# Designing a minibinder against a DUF2442 domain-containing protein from Bacillota

Target sequence: MIPRIRDIKTKDDYTLIVFFENDKVKEYNVKKLIKQNKNFEILKDKIIFNMVKVDPGGYGISWNDNIDLSEYELWINGKEIE

Starting binder: SLLEALLHHLDTAIDVIRKALAAGIAREMKEEIITAIKYAIKAMQQNGIDTTEISALLKELKERFSEETLRKILSMLEAAFEKYLKIYEAQ

All structures and binding effects here are computed predictions, not experimental measurements.

## The charged side of helix 2

Problem: Trial 1 makes K38H and K42V in the binder's helix 2. How does this compare with the parent sequence, the best design so far?

Solution: Predicted binding is reduced. Both lysines form salt bridges with target D68. H38 still touches and hydrogen-bonds to it, but V42 makes no lasting contact, suggesting that this aspartate favors positive partners.

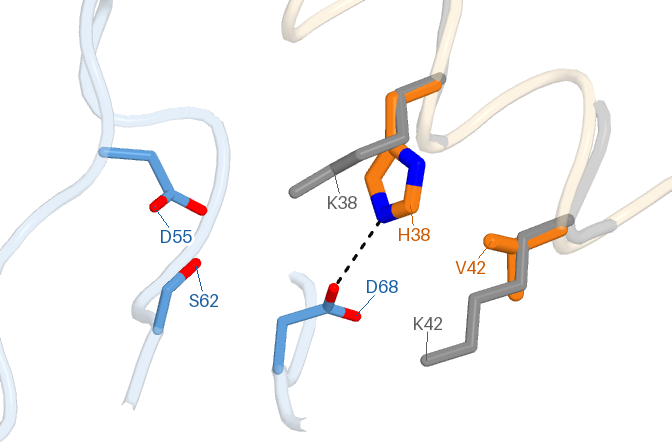
K38H and K42V near target D55, S62 and D68, with old side chains gray, new ones orange and target residues blue. Dashes in these pictures mark polar contacts in a single prediction; the description keeps to bonds found in a majority of the models.

Problem: What follows in trial 2 from E32D in helix 2 and A56K in helix 3?

Solution: Predicted binding is essentially unchanged. Binder E32 forms a salt bridge with target R4, hydrogen-bonds to target Y59 and rests against G57 and Y59. The shorter D32 keeps only G57, hydrogen-bonding to its backbone, so the other contacts seem dispensable. Binder position 56 stays outside the interface.

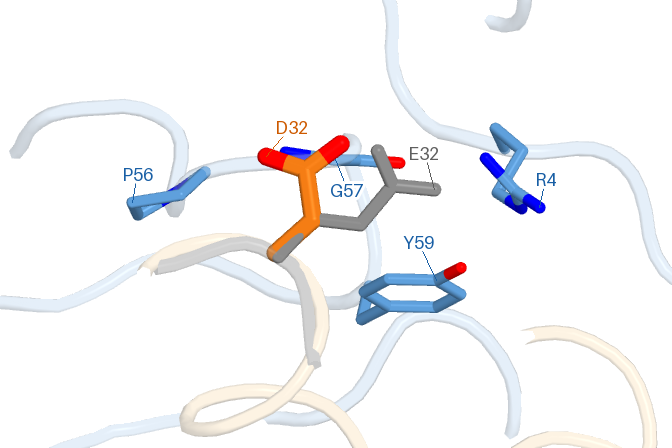
E32D with target R4, P56, G57 and Y59.

## Helix 1 and the contact face of helix 2

Problem: Trial 3 enlarges two helix 1 residues with A5I and H9Y. What happens?

Solution: The variant ranks far worse and has no reliable bound structure. In the parent sequence, A5 lies against target Y72, while H9 grazes target S70, E71 and Y72. Crowding is a plausible cause, though neither substitution is tested alone.

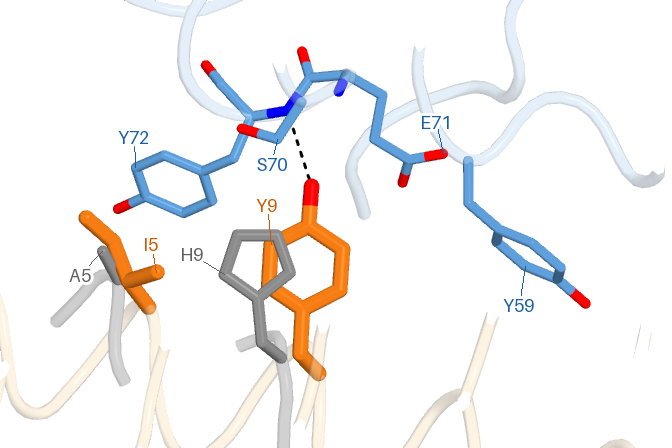
H9Y and A5I with target Y59, S70, E71 and Y72.

Problem: How does trial 4 fare with two charge reversals, E4R in helix 1 and K38E in helix 2?

Solution: The pair is predicted to be very harmful, leaving the binder's placement uncertain. Binder E4 only brushes target Y72, whereas K38 pairs with target D68. Repulsion between E38 and that aspartate is the likelier explanation.

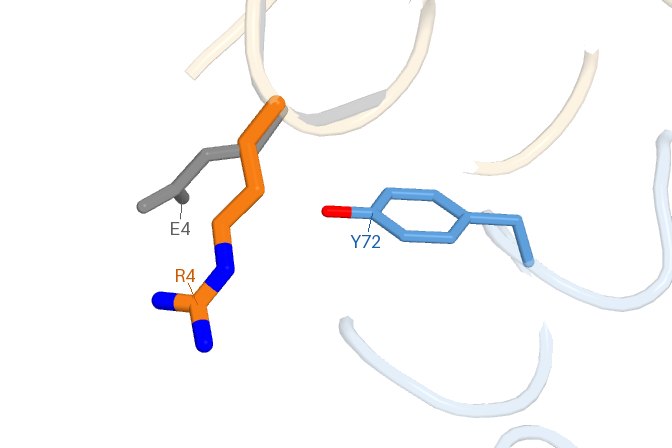
E4R, overlaid on the parent's pose, with target Y72.

Problem: Trial 5 combines A5S in helix 1 with Y39K in helix 2. What is the effect?

Solution: Predicted binding is greatly reduced, and no convincing complex emerges. Binder Y39 nestles against target Y59, G60, D68, L69 and S70 and hydrogen-bonds to target D55 and the L69 backbone. A flexible lysine probably cannot replace that ring and hydroxyl. A5S also adds polarity beside target Y72.

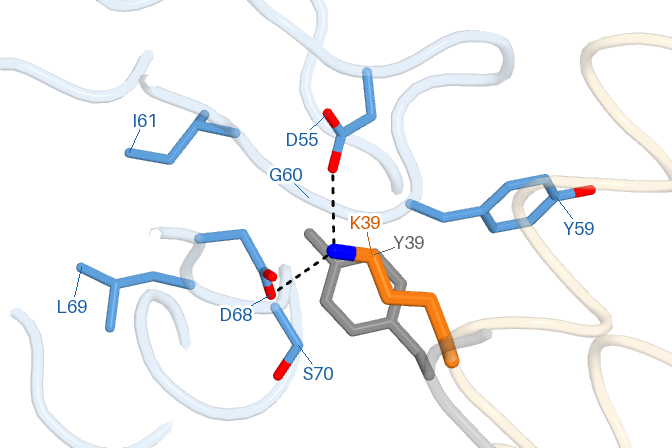
Y39K with target D55, Y59, G60, D68, L69 and S70.

Problem: Trial 6 adds bulk through A5M in helix 1 and E32Y and A36I in helix 2. How does it rank?

Solution: It ranks far worse. M5 still meets target Y72, and I36 meets target Y59. Y32 lies against target P56 and G57 without the glutamate's links to R4 and Y59. Binder H9 gains a hydrogen bond to target S70, but T35 loses target Y59, hinting that the larger residues shift the helices.

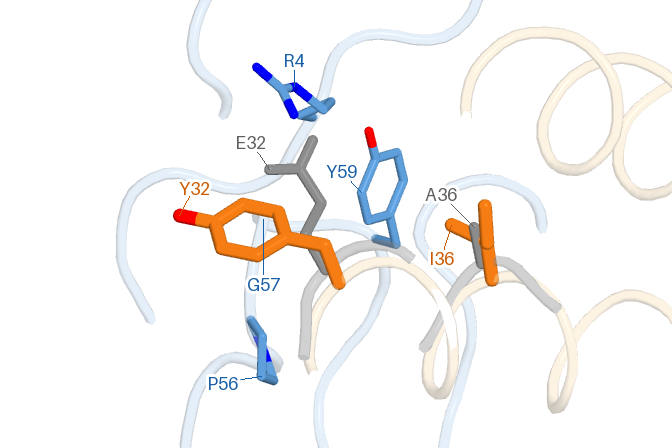
E32Y and A36I with target R4, P56, G57 and Y59.

Problem: What do H9L in helix 1 and A36P in helix 2 do in trial 7?

Solution: They are expected to reduce affinity. L9, like histidine, only skims target S70 to Y72, and P36 still touches target Y59. Binder V16 gains contact with that tyrosine while E32 and T35 lose it. Proline lacks the backbone NH that a helix needs and may distort helix 2.

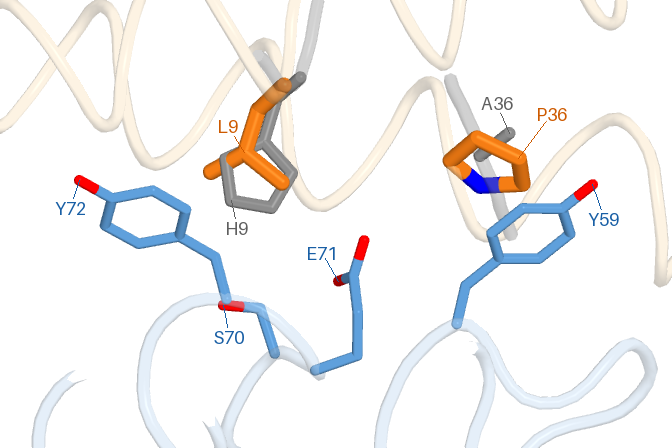
H9L and A36P with target Y59, S70, E71 and Y72.

Problem: Trial 8 joins A5S in helix 1 to A36V and K38D in helix 2. What results?

Solution: This variant is predicted to bind much more weakly. D38 puts a negative charge beside target D68 in place of a salt bridge, a likely penalty. S5 and V36 keep their contacts with target Y72 and Y59. Binder H9 gains contacts with target S70 and Y72, while E32 loses target R4 and Y59.

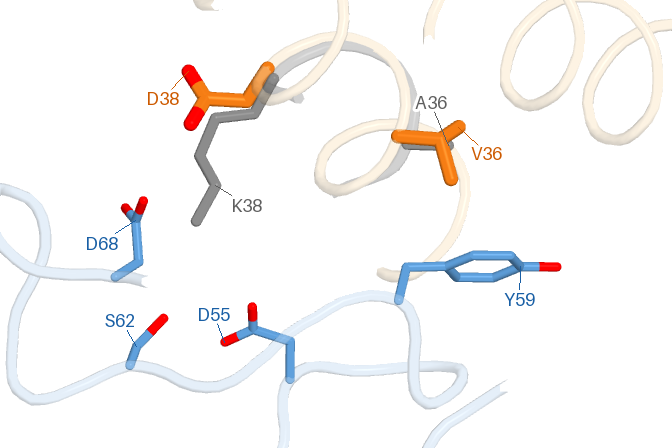
K38D and A36V with target D55, Y59, S62 and D68.

Problem: How does helix 2 respond to E32P, K38S and Y39L in trial 9?

Solution: Predicted binding is sharply reduced, with no dependable binding geometry. Proline may disturb the helix near target G57, serine cannot form a salt bridge with target D68, and leucine lacks the hydroxyl to bond with target D55. Their separate costs are unknown.

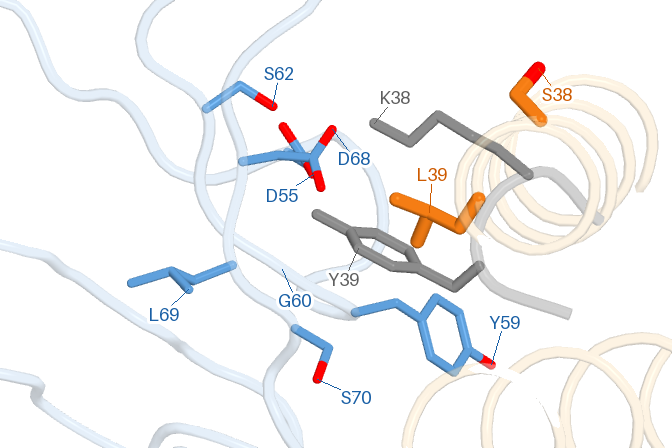
Y39L and K38S with target D55, Y59, G60, S62 and D68.

Problem: Trial 10 pairs A5Y in helix 1 with K38I in helix 2. What is the outcome?

Solution: The pair is predicted to be harmful. Y5 rests against target S70 and Y72, and both it and binder H9 hydrogen-bond to S70. I38, however, loses target D68 altogether. The new contacts may be too little to offset the missing salt bridge.

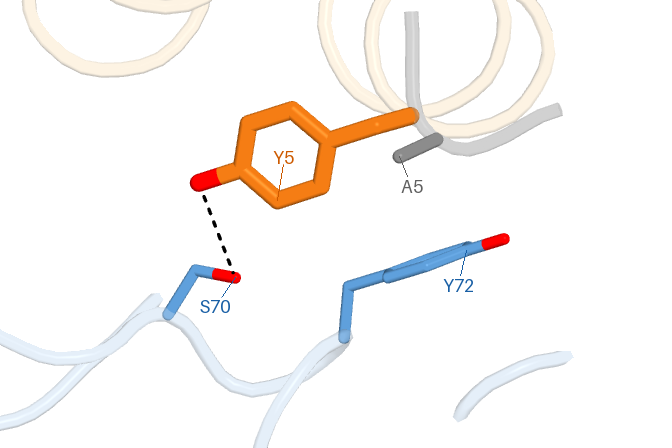
A5Y with target S70 and Y72.

Problem: What comes of two aromatic substitutions in trial 11, H9F in helix 1 and E31Y in helix 2?

Solution: The design ranks far worse. F9 sits against target S70 and Y72 more fully than histidine does, and Y31 retains the contact with target P56. These contacts do not explain the loss.

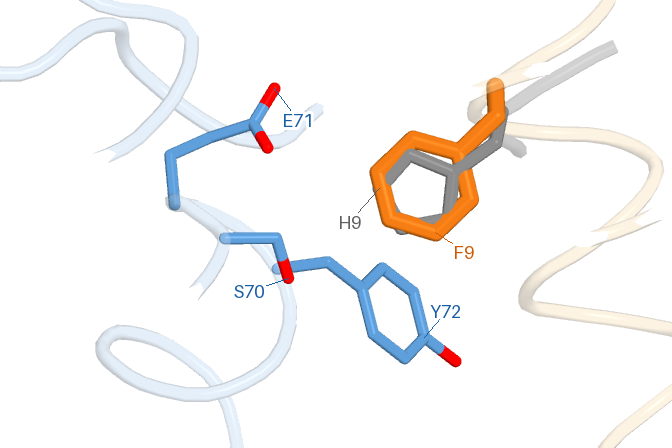
H9F with target S70, E71 and Y72.

Problem: Trial 12 introduces S1D at the binder's N-terminus and Y39D in helix 2. How does it compare?

Solution: It is expected to reduce affinity greatly, and its bound position is unresolved. S1 hardly reaches target Y72, so Y39D is the stronger suspect: it removes the ring and brings negative charge toward target D55 and D68.

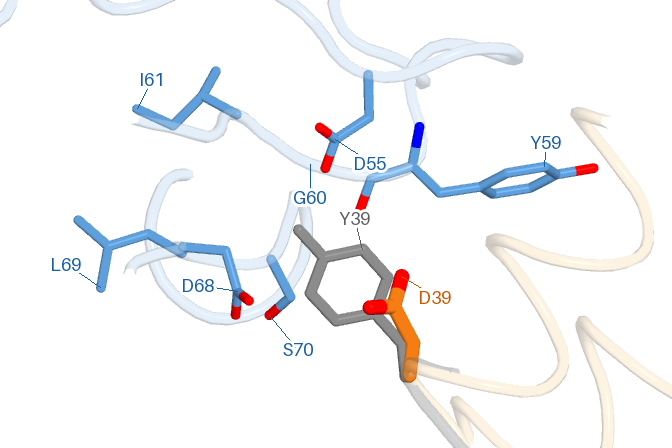
Y39D, overlaid on the parent's pose, with target D55, Y59, G60 and D68.

## The ends of the helix 2 contact face

Problem: What do E31A and K42R, both in helix 2, do in trial 13?

Solution: They are predicted to be harmless, with no clear gain, so the parent sequence stays. A31 still touches target P56. R42 preserves the salt bridge with target D68 and adds a hydrogen bond to the target's D65 backbone. Either positive side chain appears to serve here.

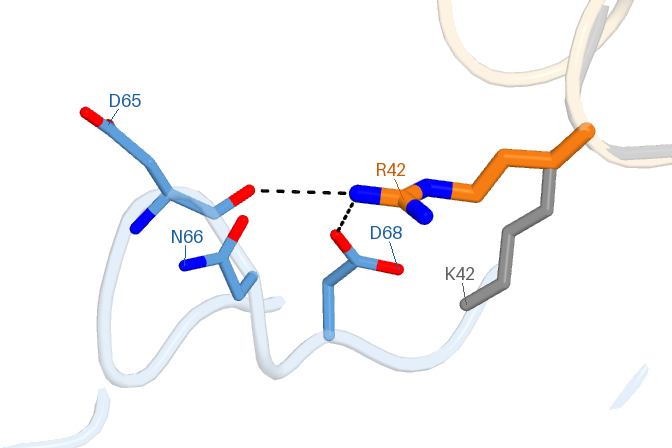
K42R with target D65, N66 and D68.

Problem: Trial 14 tries K42R again, now with E32L in the same helix. What happens?

Solution: Predicted binding is reduced. R42 again engages target D65 and D68, while L32 loses target R4 and only grazes target P56, G57 and Y59. Trial 13 points suspicion at the leucine. Since D32 also gives up R4, the looser fit against G57 may matter more than the salt bridge.

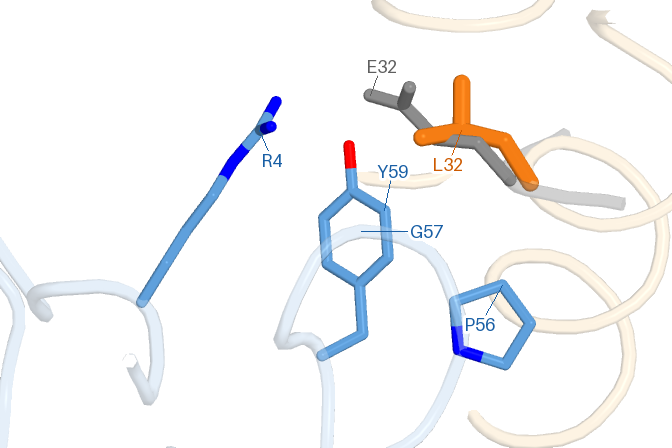
E32L with target R4, P56, G57 and Y59.

Problem: Trial 15 makes E31D in helix 2 and L58Y in helix 3. How does it fare?

Solution: Predicted binding is improved, and both substitutions enter the parent sequence. D31 keeps the contact with target P56, while position 58 remains away from the target. Binder H9 gains a hydrogen bond to target S70, and E32 trades target R4 and Y59 for P56. That hydrogen bond also appears in poorer variants, so the cause of the gain is unclear.

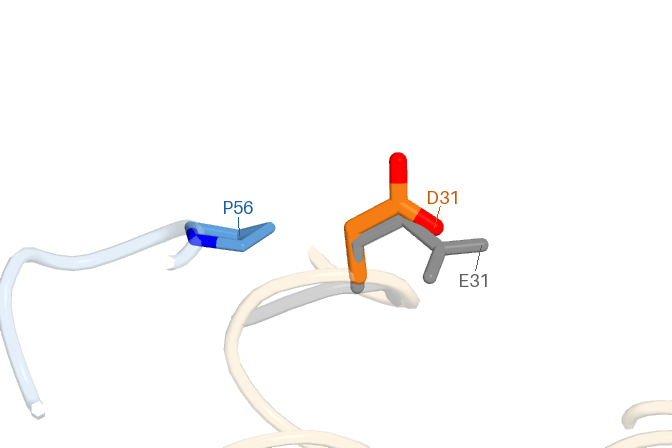
E31D with target P56.

## The interface rim and its surroundings

Problem: What is the effect of I25T and T35S, both in helix 2, in trial 16?

Solution: The variant ranks better and becomes the parent sequence. Position 25 has no persistent target contact before or after. T35 lies against target D55 and Y59, whereas S35 only brushes these and P56. Removing a methyl group may ease the fit, but I25T could contribute indirectly.

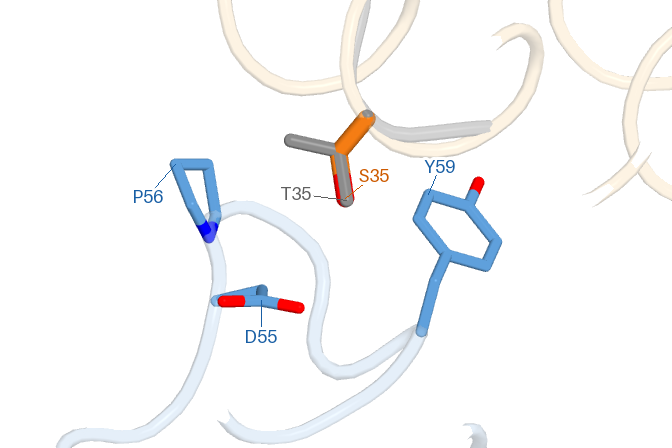
T35S with target D55, P56 and Y59.

Problem: Trial 17 brings together K30A and Q46R in helix 2 and Y84E in helix 4. What results?

Solution: The combination is expected to enhance affinity, and all three substitutions are carried forward. None of these positions holds a steady target contact before or after, so contacts offer no explanation. Altered helix stability or surface charge is a possibility.

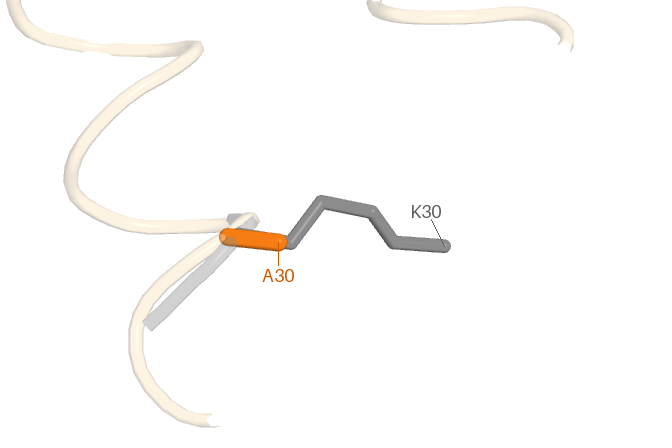
K30A, with no target residue near enough to be drawn.

Problem: How does trial 18 rank with S1F at the N-terminus and A36E in helix 2?

Solution: It ranks worse. F1 loses the serine's faint contact with target Y72. E36 still touches target Y59 but places its negative charge near target E71. Repulsion may add to a size problem, since every variant with a larger residue at position 36 ranks lower.

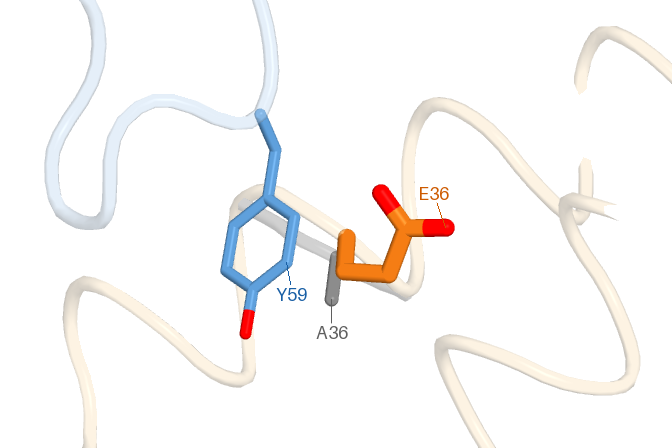
A36E with target Y59.

Problem: Trial 19 reverses an earlier substitution with D31E and adds E32V beside it in helix 2. What follows?

Solution: Predicted binding is about unchanged, and neither substitution is kept. E31 touches target P56 as the aspartate does. V32 retains target P56 and G57 and adds Y59, suggesting that position 32 can manage without a charge.

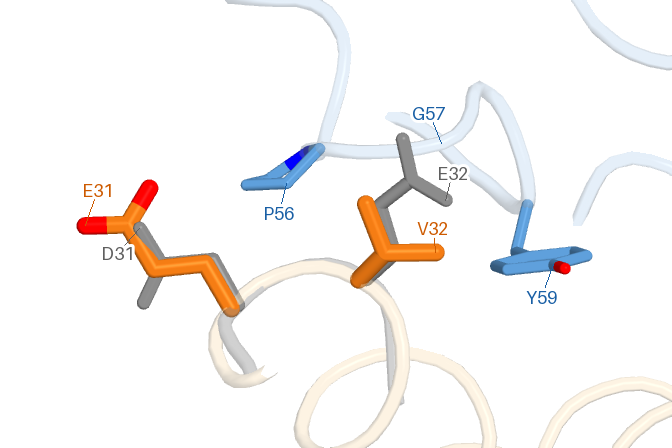
E32V and D31E with target P56, G57 and Y59.

## What the target wants from a binder

The best design comes from trial 17 and carries I25T, K30A, E31D, T35S, Q46R, L58Y and Y84E. It ranks far better than the start, and its interface is predicted with confidence.

Final binder: SLLEALLHHLDTAIDVIRKALAAGTAREMADEIISAIKYAIKAMQRNGIDTTEISALYKELKERFSEETLRKILSMLEAAFEKELKIYEAQ

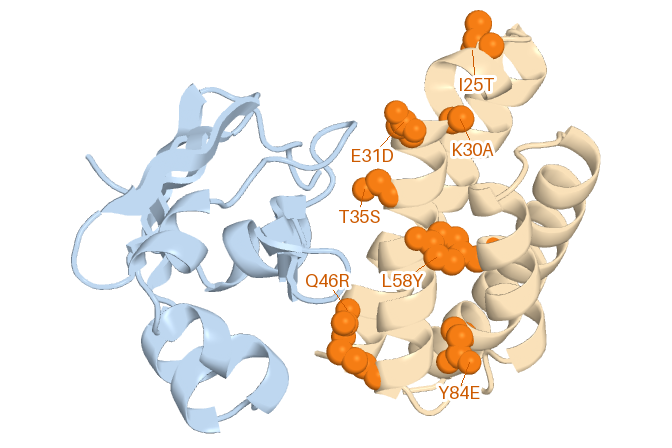
The final complex, with the target pale blue, the binder pale orange and side chains that differ from the start as orange spheres.

Because substitutions are always tested together, lessons about single positions remain inferences. The predictions favor tyrosine at binder position 39, which in the final complex lies against target D55, Y59, G60, D68, L69 and S70 and hydrogen-bonds to D55 and the I61 backbone. They also favor positive partners for target D68: lysine at binder position 38, and lysine or arginine at 42.

Alanine is preferred at binder positions 5 and 36, against target Y72 and Y59. Binder H9 hydrogen-bonds to target S70. Binder H8, which touches target I2, E71 and Y72 and hydrogen-bonds to E71, and T12, which touches target Y59, persist but are never varied. Near target P56 and G57 there is more latitude, with alanine or an acidic residue tolerated at binder position 31 and valine or an acidic residue at 32.

The predictions argue against replacing binder Y39, placing acidic residues near target D68 or E71, putting proline in the contact face of helix 2, and adding bulk at binder positions 5, 9 and 36.